The starting design is an antibody Fv that sits against a helix and the neighbouring loops of its target, an RNA-binding protein. Every structure here is predicted, and every verdict on binding is computed from those structures rather than measured.

Target sequence: MRDVPIRDEVIRLGQLLKYSGLVDSGTEAKHVLTEGLVQVNGEPESRRGRQLRAGDVVALKGDDEPVRITPCPT

Starting design: VH: QVQLQQSGPRLVRPSQTLSLTCAISGDSVTNRYKYWSWIRQSPSRGLEWLGRTFYSSRWVNEYAVSVKSRITVNPDTSRNQFTLQLNSVTPEDTALYYCARTSISASSGPNGYWGQGTLVTVSS VL: QSALTQPASVSGSPGQSITISCTGTSSDIGSYEAVTWYQQHPDKAPKVLLYYVSDRASGVSSRFSGSKSGNTASLTISGLQAEDQADYHCSSLTSSGQIVFGGGTKLTVL

Predicted complex (target, then binder):
């Protein structure tokens, strides 16, 4: 599990995939979402605009280290 | 240029194992964001995703629920190919079988490359 | 039967617009944006037209557009041309992580 701090209260899933390094680009974010490879809190998710908050866990099939969203440190 | 060339028998007897091979040229079975899939098509069921194999930090195999107990999809990195094995076949497994690379890139889009198709008949 | 429902056939005249529907449930099209449309000419493998509901694959004409509302996805072909005569298929991600297809639609250009 790798912690990824976000600046705002919310980040969209497509942004999180790129920002966290799970994918290299927005095109690749669409690709993994289209192929059904992304899970949010253990459930499949394909919505690029899915809003995520601190405590949410994002996993990519074939990647051994899920990402947990954390608040930005004060 | 990426090409997928299928091979394997076209007639299989009931209860036997259906085995097909998909040879890849112009790409590598180990490339990230490339998903190596088997899909079949029949008049009664239409298109049917069977499963896939792909490499990321490890090999992943995923199978359709309807065939999960009977199917194996294996990569072969030394020959740059991937295979389908479907055990205990019945006449309902008669179909046109395709291998495909299902991936998106900025230049090629999703599902850009399919094999030529193999019509497999399951019959006594 | 197919997991997603498509009309068996549709027809249109050159220059017209047509729409092909793909209806599922809240467990697939209703919940997921992973909706793909394929074009298949006789004796050829399918090719992707649209993915992610409405994004066009590389080299696909802007005459092809997609949308969804509720449990139904739609493919619209504007300015219908003779070469558009083909079979059209839809697919969607499901809540079980599977990919399911519609039964296919034969488009006839009159």

Numbering runs sequentially along each chain, not by an antibody scheme. VH covers the helix around target His31 and Glu35, and its CDR-H2 reaches past Leu37 to the target loop from Lys61 to Asp64. VL meets the same helix at Lys30 and Thr34 and lies along the target loop from Pro44 to Arg48. Each round edits the incumbent, the best design so far, and is judged against it.

Round 1 tries VL G97N, at a CDR-L3 glycine that grazes target Pro44. Introduced into the incumbent, it produces a loss in predicted binding. The variant cannot be placed reliably on the target, so no contact can be blamed.

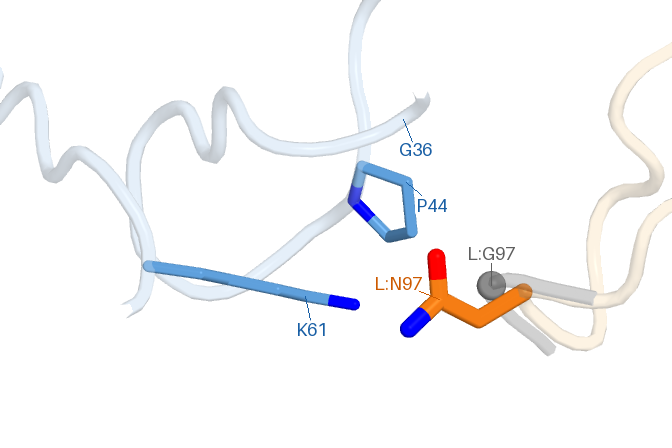
VL G97N, with the old residue in gray, the new in orange, and target Gly36, Pro44 and Lys61 in blue. Only one of the repeated predictions is pictured each time, with dashes for its possible hydrogen bonds; the text counts only contacts that most of the models share.

Round 2 makes VH Y33W/V60Y. Tyr33 in CDR-H1 rests on target Glu28 and Val32, while Val60 in CDR-H2 just reaches target Gly62. The model expects binding to fall sharply. The pose is uncertain; either larger ring might crowd the interface, but their effects cannot be separated.

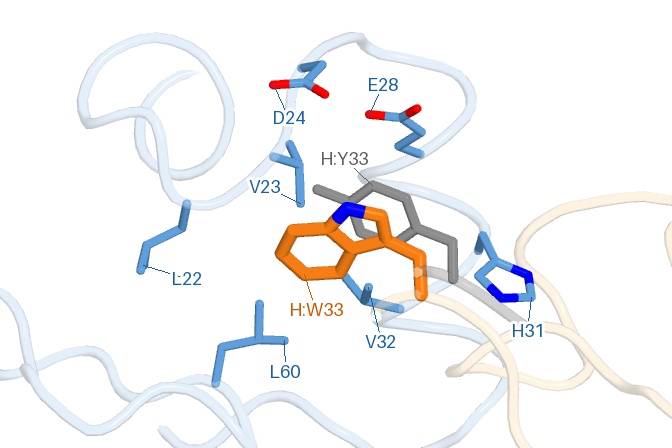
VH Y33W, laid onto the incumbent's pose, near target Glu28, His31 and Val32.

Round 3, VH F54I, replaces a CDR-H2 ring lying against target Leu37 and Lys61. In this variant, the predicted interaction is greatly weakened. No dependable pose emerges, but a flat ring plausibly covers the leucine and the lysine's hydrocarbon stem better than branched isoleucine can.

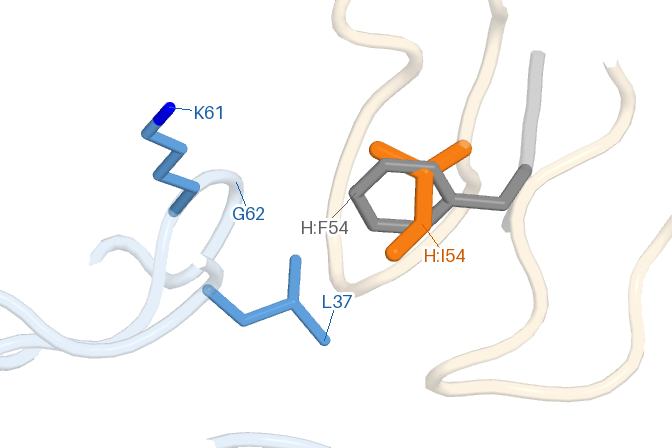
VH F54I beside target Leu37, Lys61 and Gly62.

Round 4 is VH R52Y. This CDR-H2 arginine forms a salt bridge with target Glu35 and hydrogen-bonds to its backbone, though it lies near the like charge of target Lys61. Checked in silico, the edit looks like a downgrade. The variant has no trustworthy pose; losing the positive partner for Glu35 is a likely cost.

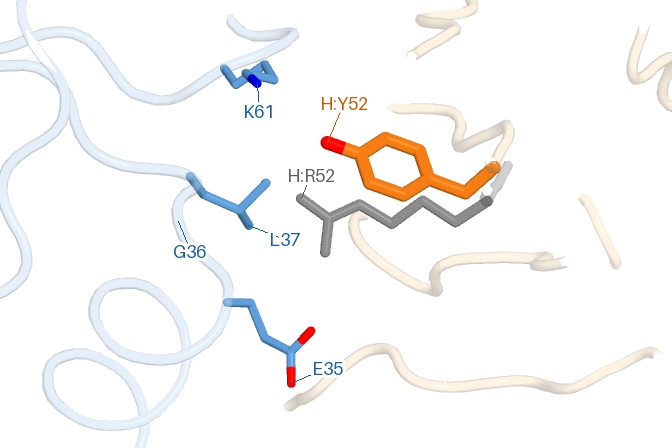
VH R52Y among target Glu35, Gly36, Leu37 and Lys61.

Round 5, VH R32I, removes a CDR-H1 arginine that hydrogen-bonds to the backbone of target Leu22. It produces a large loss in predicted binding, and the starting design remains the incumbent. An isoleucine side chain cannot donate that bond, which may matter, although the pose is too uncertain to confirm it.

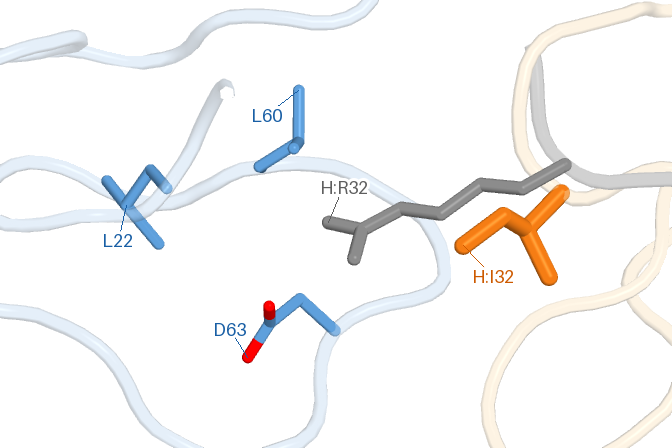
VH R32I, laid onto the incumbent's pose, with target Leu22, Leu60 and Asp63.

Round 6 makes VH K34S, at a CDR-H1 lysine with no lasting target contact. The model expects binding to rise, and the edit is carried forward. Serine makes no lasting contact either, but VH Ser57, Ile104 and Pro110 now meet target Asp63, Val32 and His31, respectively, while VH Tyr35 loses its packing against target Glu35. The effect seems indirect, perhaps a resettling of the loops around a smaller residue.

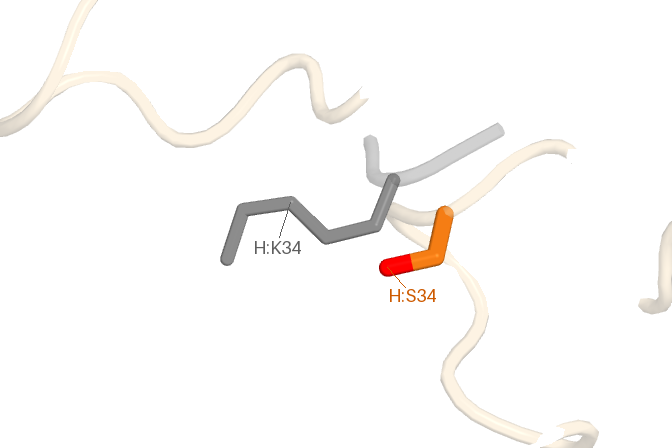
VH K34S, with no target residue close enough to draw.

Round 7 tries VH G109P, where a CDR-H3 glycine brushes target His31. The modelled interaction is weakened. Proline has no stable target contact, and although the VH Ser108 backbone gains a hydrogen bond to His31, VH Pro110 leaves that residue and VH Ser57 leaves target Asp63 and Asp64. Proline may restrict a backbone that benefits from glycine's freedom.

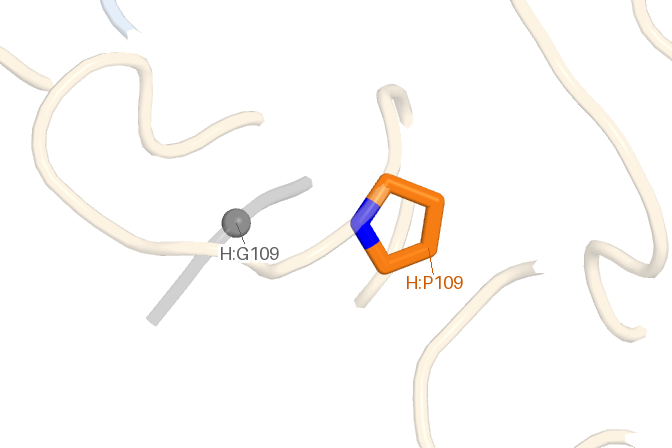
VH G109P, with the earlier binder laid onto the new pose and no target residue in drawing range.

Round 8 combines VH S56R/VL Y32S. VH Ser56 touches target Gly62 and hydrogen-bonds to its backbone; VL Tyr32 leans on target Ser46. In silico, the pair looks like an upgrade, and both edits join the incumbent. VH Arg56 lies against target Gly62 and Asp63, forming a salt bridge with the latter, and VL Ser32 hydrogen-bonds to Ser46. Target Asp63 also gains a salt bridge with VH Arg32, and its backbone a bond from VH Arg58, while VL Glu33 bonds to the backbone of target Arg48. Positive charge plausibly suits the acidic loop, but neither edit can be credited alone.

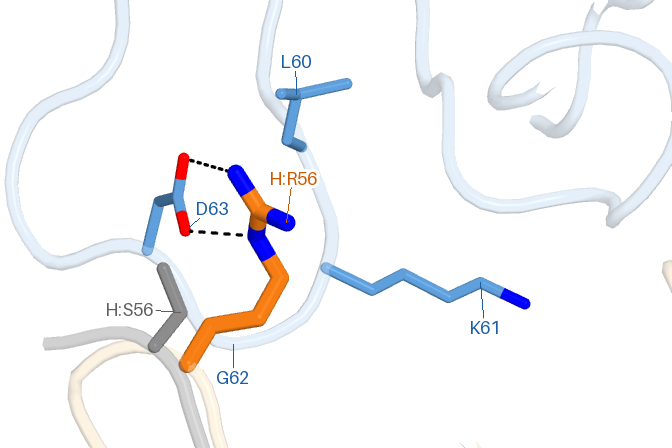
VH S56R alongside target Leu60, Lys61, Gly62 and Asp63.

Round 9, VL S32T, adds a methyl group to the CDR-L1 serine bonded to target Ser46. In the incumbent, this produces a loss in computed binding, so serine stays. Threonine keeps the hydrogen bond, and the contacts leave the loss unexplained.

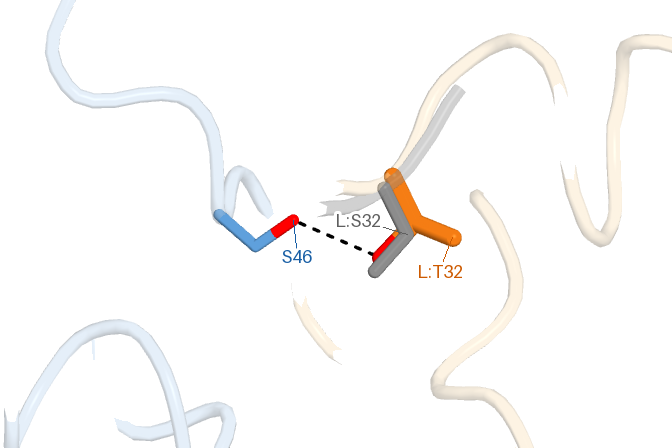
VL S32T next to target Ser46.

Round 10 makes VH Y35L, at a CDR-H1 tyrosine that currently rests on target Glu35 and Leu37. Binding is expected to rise, and the edit is kept. Leucine touches the same partners, so the contacts alone give no reason. A smaller nonpolar side chain may simply fit this patch more comfortably.

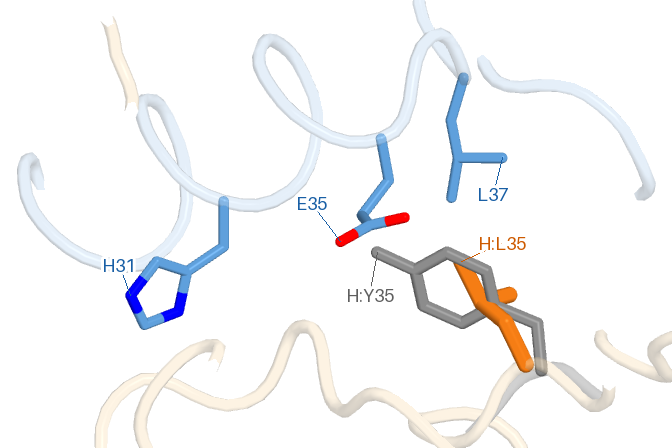
VH Y35L facing target His31, Glu35 and Leu37.

Round 11 tries VL L93W, enlarging a CDR-L3 leucine that sits against target Gly36. The predicted interaction is preserved, and the incumbent stands. Tryptophan covers target Glu35 and Gly36 and hydrogen-bonds to the backbone of target Thr34. The cost of accommodating the ring may cancel what those contacts add.

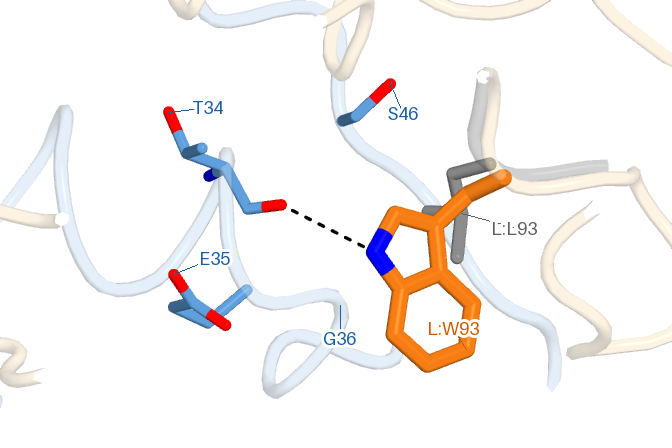
VL L93W with target Thr34, Glu35, Gly36 and Ser46.

Round 12, VH R52A/R56D, replaces the arginines paired with target Glu35 and Asp63, respectively. Checked in silico, it looks like a downgrade. VH Ala52 has no lasting contact, Asp56 touches target Gly62 but puts negative charge near Asp63, and VH Ser57 slips off Asp63. Poorer charge matching is the likely cause, though each edit's share is unknown.

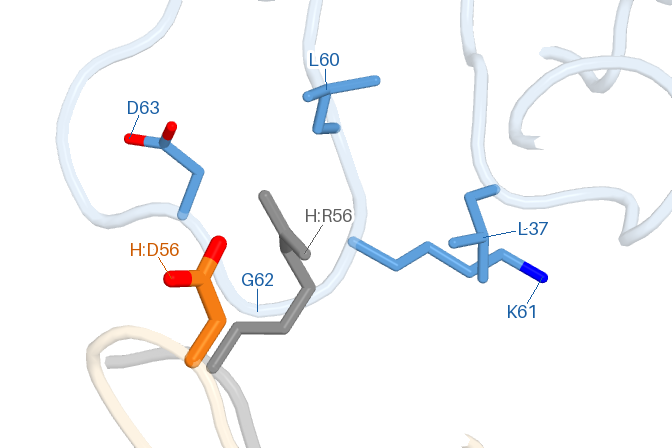
VH R56D near target Lys61, Gly62 and Asp63.

Round 13 makes VL S95Y, at a CDR-L3 serine that skims target Glu43 and Pro44. It produces no net change in predicted binding and is not kept. Tyrosine only grazes Pro44, suggesting that this position lies at the rim of the interface.

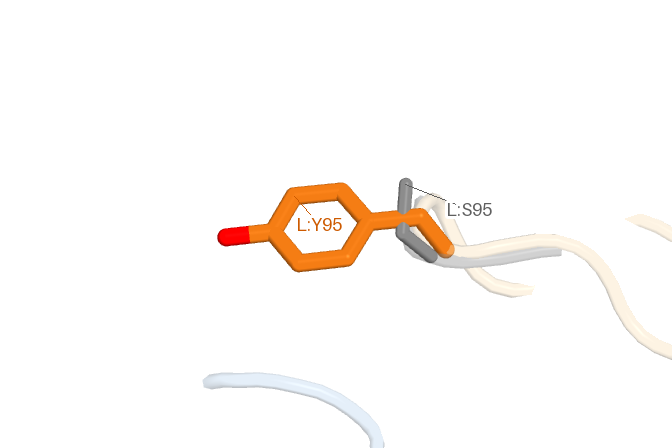
VL S95Y, with no target residue near enough to show.

Round 14 pairs VH P110L/VL S32L. The CDR-H3 proline now only brushes target His31, and the serine hydrogen-bonds to target Ser46. The model expects binding to hold, and neither edit is adopted. VH Leu110 settles against target His31 and Thr34, while VL Leu32 has no stable contact. VL Glu33 trades its backbone bond to Ser46 for packing, VL Ser31 meets target Arg47, and VL Tyr51 leaves Thr34. Gains and losses may offset each other.

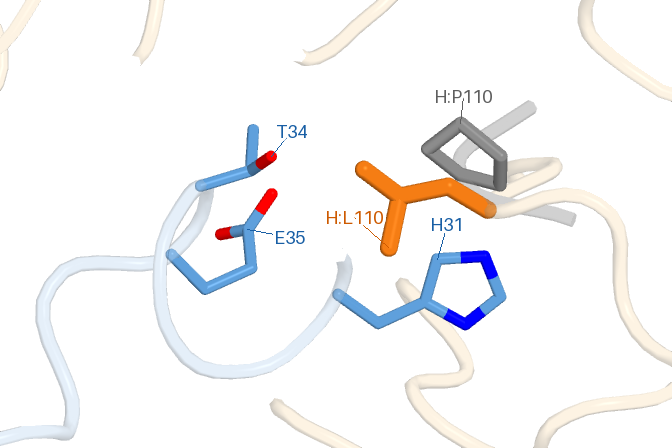
VH P110L beside target His31, Thr34 and Glu35.

Round 15 revisits VL G97N, with the glycine still grazing target Pro44. This time the modelled interaction is preserved, and the incumbent stays. Asparagine rests on Pro44 and hydrogen-bonds to target Lys61, without evident benefit. Set beside round 1, this suggests that an edit's effect depends on the surrounding design.

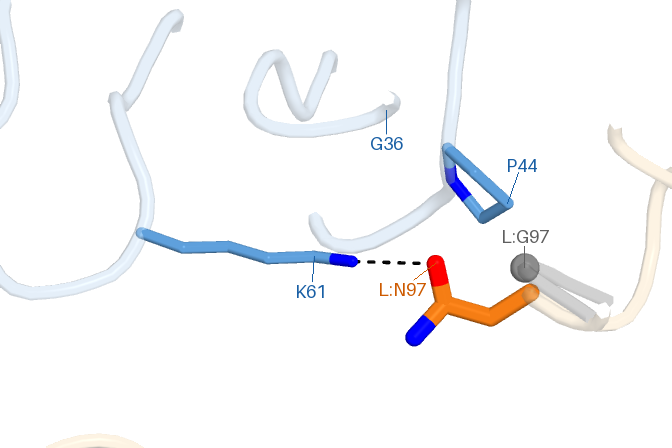
VL G97N near target Gly36, Pro44 and Lys61.

Round 16 makes VH F54Q/I104K. Phe54 covers target Leu37 and Lys61; Ile104 in CDR-H3 nestles among target His31, Val32, Glu35 and Leu37, its backbone bonded to His31. By computation, this looks like a downgrade. Glutamine scarcely reaches Leu37, and lysine lies against target Glu28 and His31. VH Leu35 loses Leu37 and VH Ser57 loses target Asp63 and Asp64, though VH Pro110 gains target Thr34 and Glu35. Together, the polar replacements probably leave a nonpolar patch poorly covered.

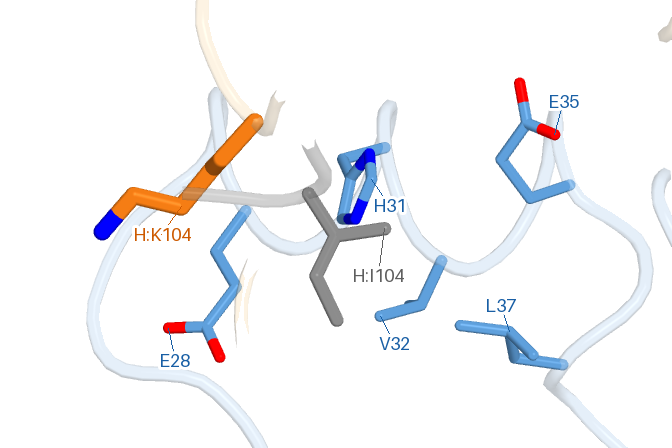
VH I104K among target Glu28, His31, Val32, Glu35 and Leu37.

Round 17 tries VL Y52S. This CDR-L2 tyrosine lies against target Lys30, Leu33 and Arg48 and hydrogen-bonds to the target backbone at Ser46 and Arg48. The edit produces no net change in predicted binding, so tyrosine stays. Serine keeps Lys30 and bonds to target Thr34, VL Tyr51 gains Lys30, and VH Arg52 loses its salt bridge with target Glu35. The new contacts may compensate for those lost.

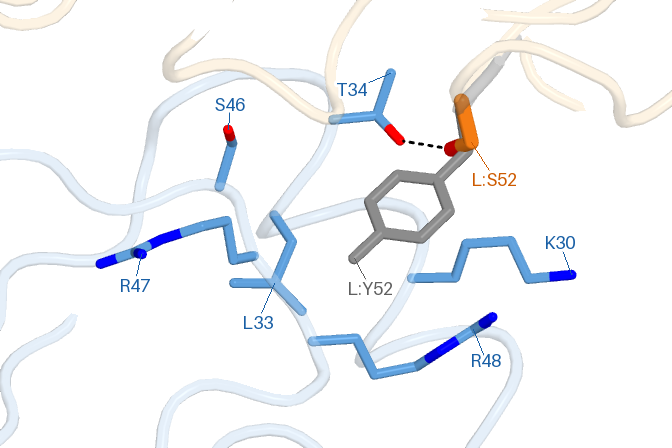
VL Y52S with target Lys30, Leu33, Thr34, Ser46 and Arg48.

Round 18 makes VH S107K/S108D in CDR-H3, where Ser107 has no lasting contact and Ser108 brushes target His31. Binding is expected to hold, and the incumbent is unchanged. Neither new side chain engages the target consistently, so the charges probably face solvent.

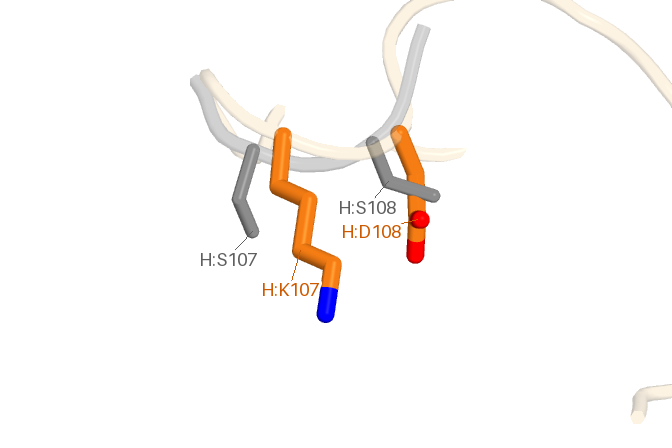
VH S107K/S108D, with no target residue close enough to draw.

The best design overall is the incumbent from round 10, carrying VH K34S/Y35L/S56R and VL Y32S. It is predicted to bind far better than the start, with a confidently modelled interface.

Final design: VH: QVQLQQSGPRLVRPSQTLSLTCAISGDSVTNRYSLWSWIRQSPSRGLEWLGRTFYRSRWVNEYAVSVKSRITVNPDTSRNQFTLQLNSVTPEDTALYYCARTSISASSGPNGYWGQGTLVTVSS VL: QSALTQPASVSGSPGQSITISCTGTSSDIGSSEAVTWYQQHPDKAPKVLLYYVSDRASGVSSRFSGSKSGNTASLTISGLQAEDQADYHCSSLTSSGQIVFGGGTKLTVL

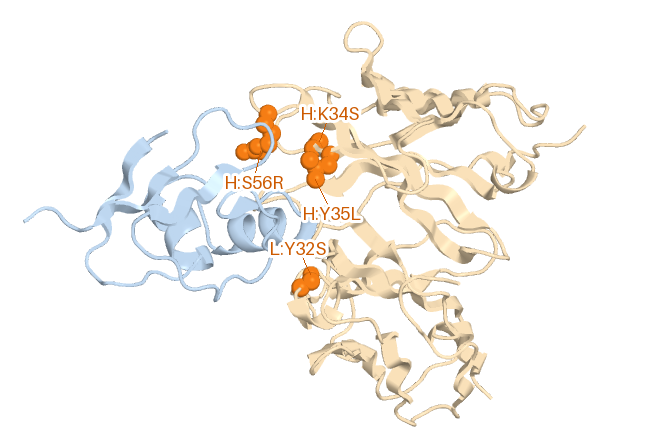
The whole final complex, with the target pale blue, the binder pale orange and the side chains that differ from the start as orange spheres.

Against this target, the predictions favor a nonpolar centre flanked by matched charges. VH Leu35, Phe54 and Ile104 gather around target Leu37, with leucine preferred to tyrosine at 35 and the aromatic ring strongly preferred to isoleucine at 54. Arginines at VH 52, 56 and 58 answer target Glu35, Asp63 and Asp64, while VH Glu62 and VL Asp55 answer target Lys61 and Lys30, though VH 58, VH 62 and VL 55 go untested. The predictions also favor keeping VH Arg32 and Gly109, serine over lysine at VH 34, and serine over threonine at VL 32, beside target Ser46.

They disfavor making the centre polar, stripping positive charge from CDR-H2, enlarging VH 33 and 60 together, and putting proline at VH 109. VL 52, 93 and 95 and VH 107 and 108 tolerate the edits tried, but extra bulk or new hydrogen bonds there bring no predicted gain.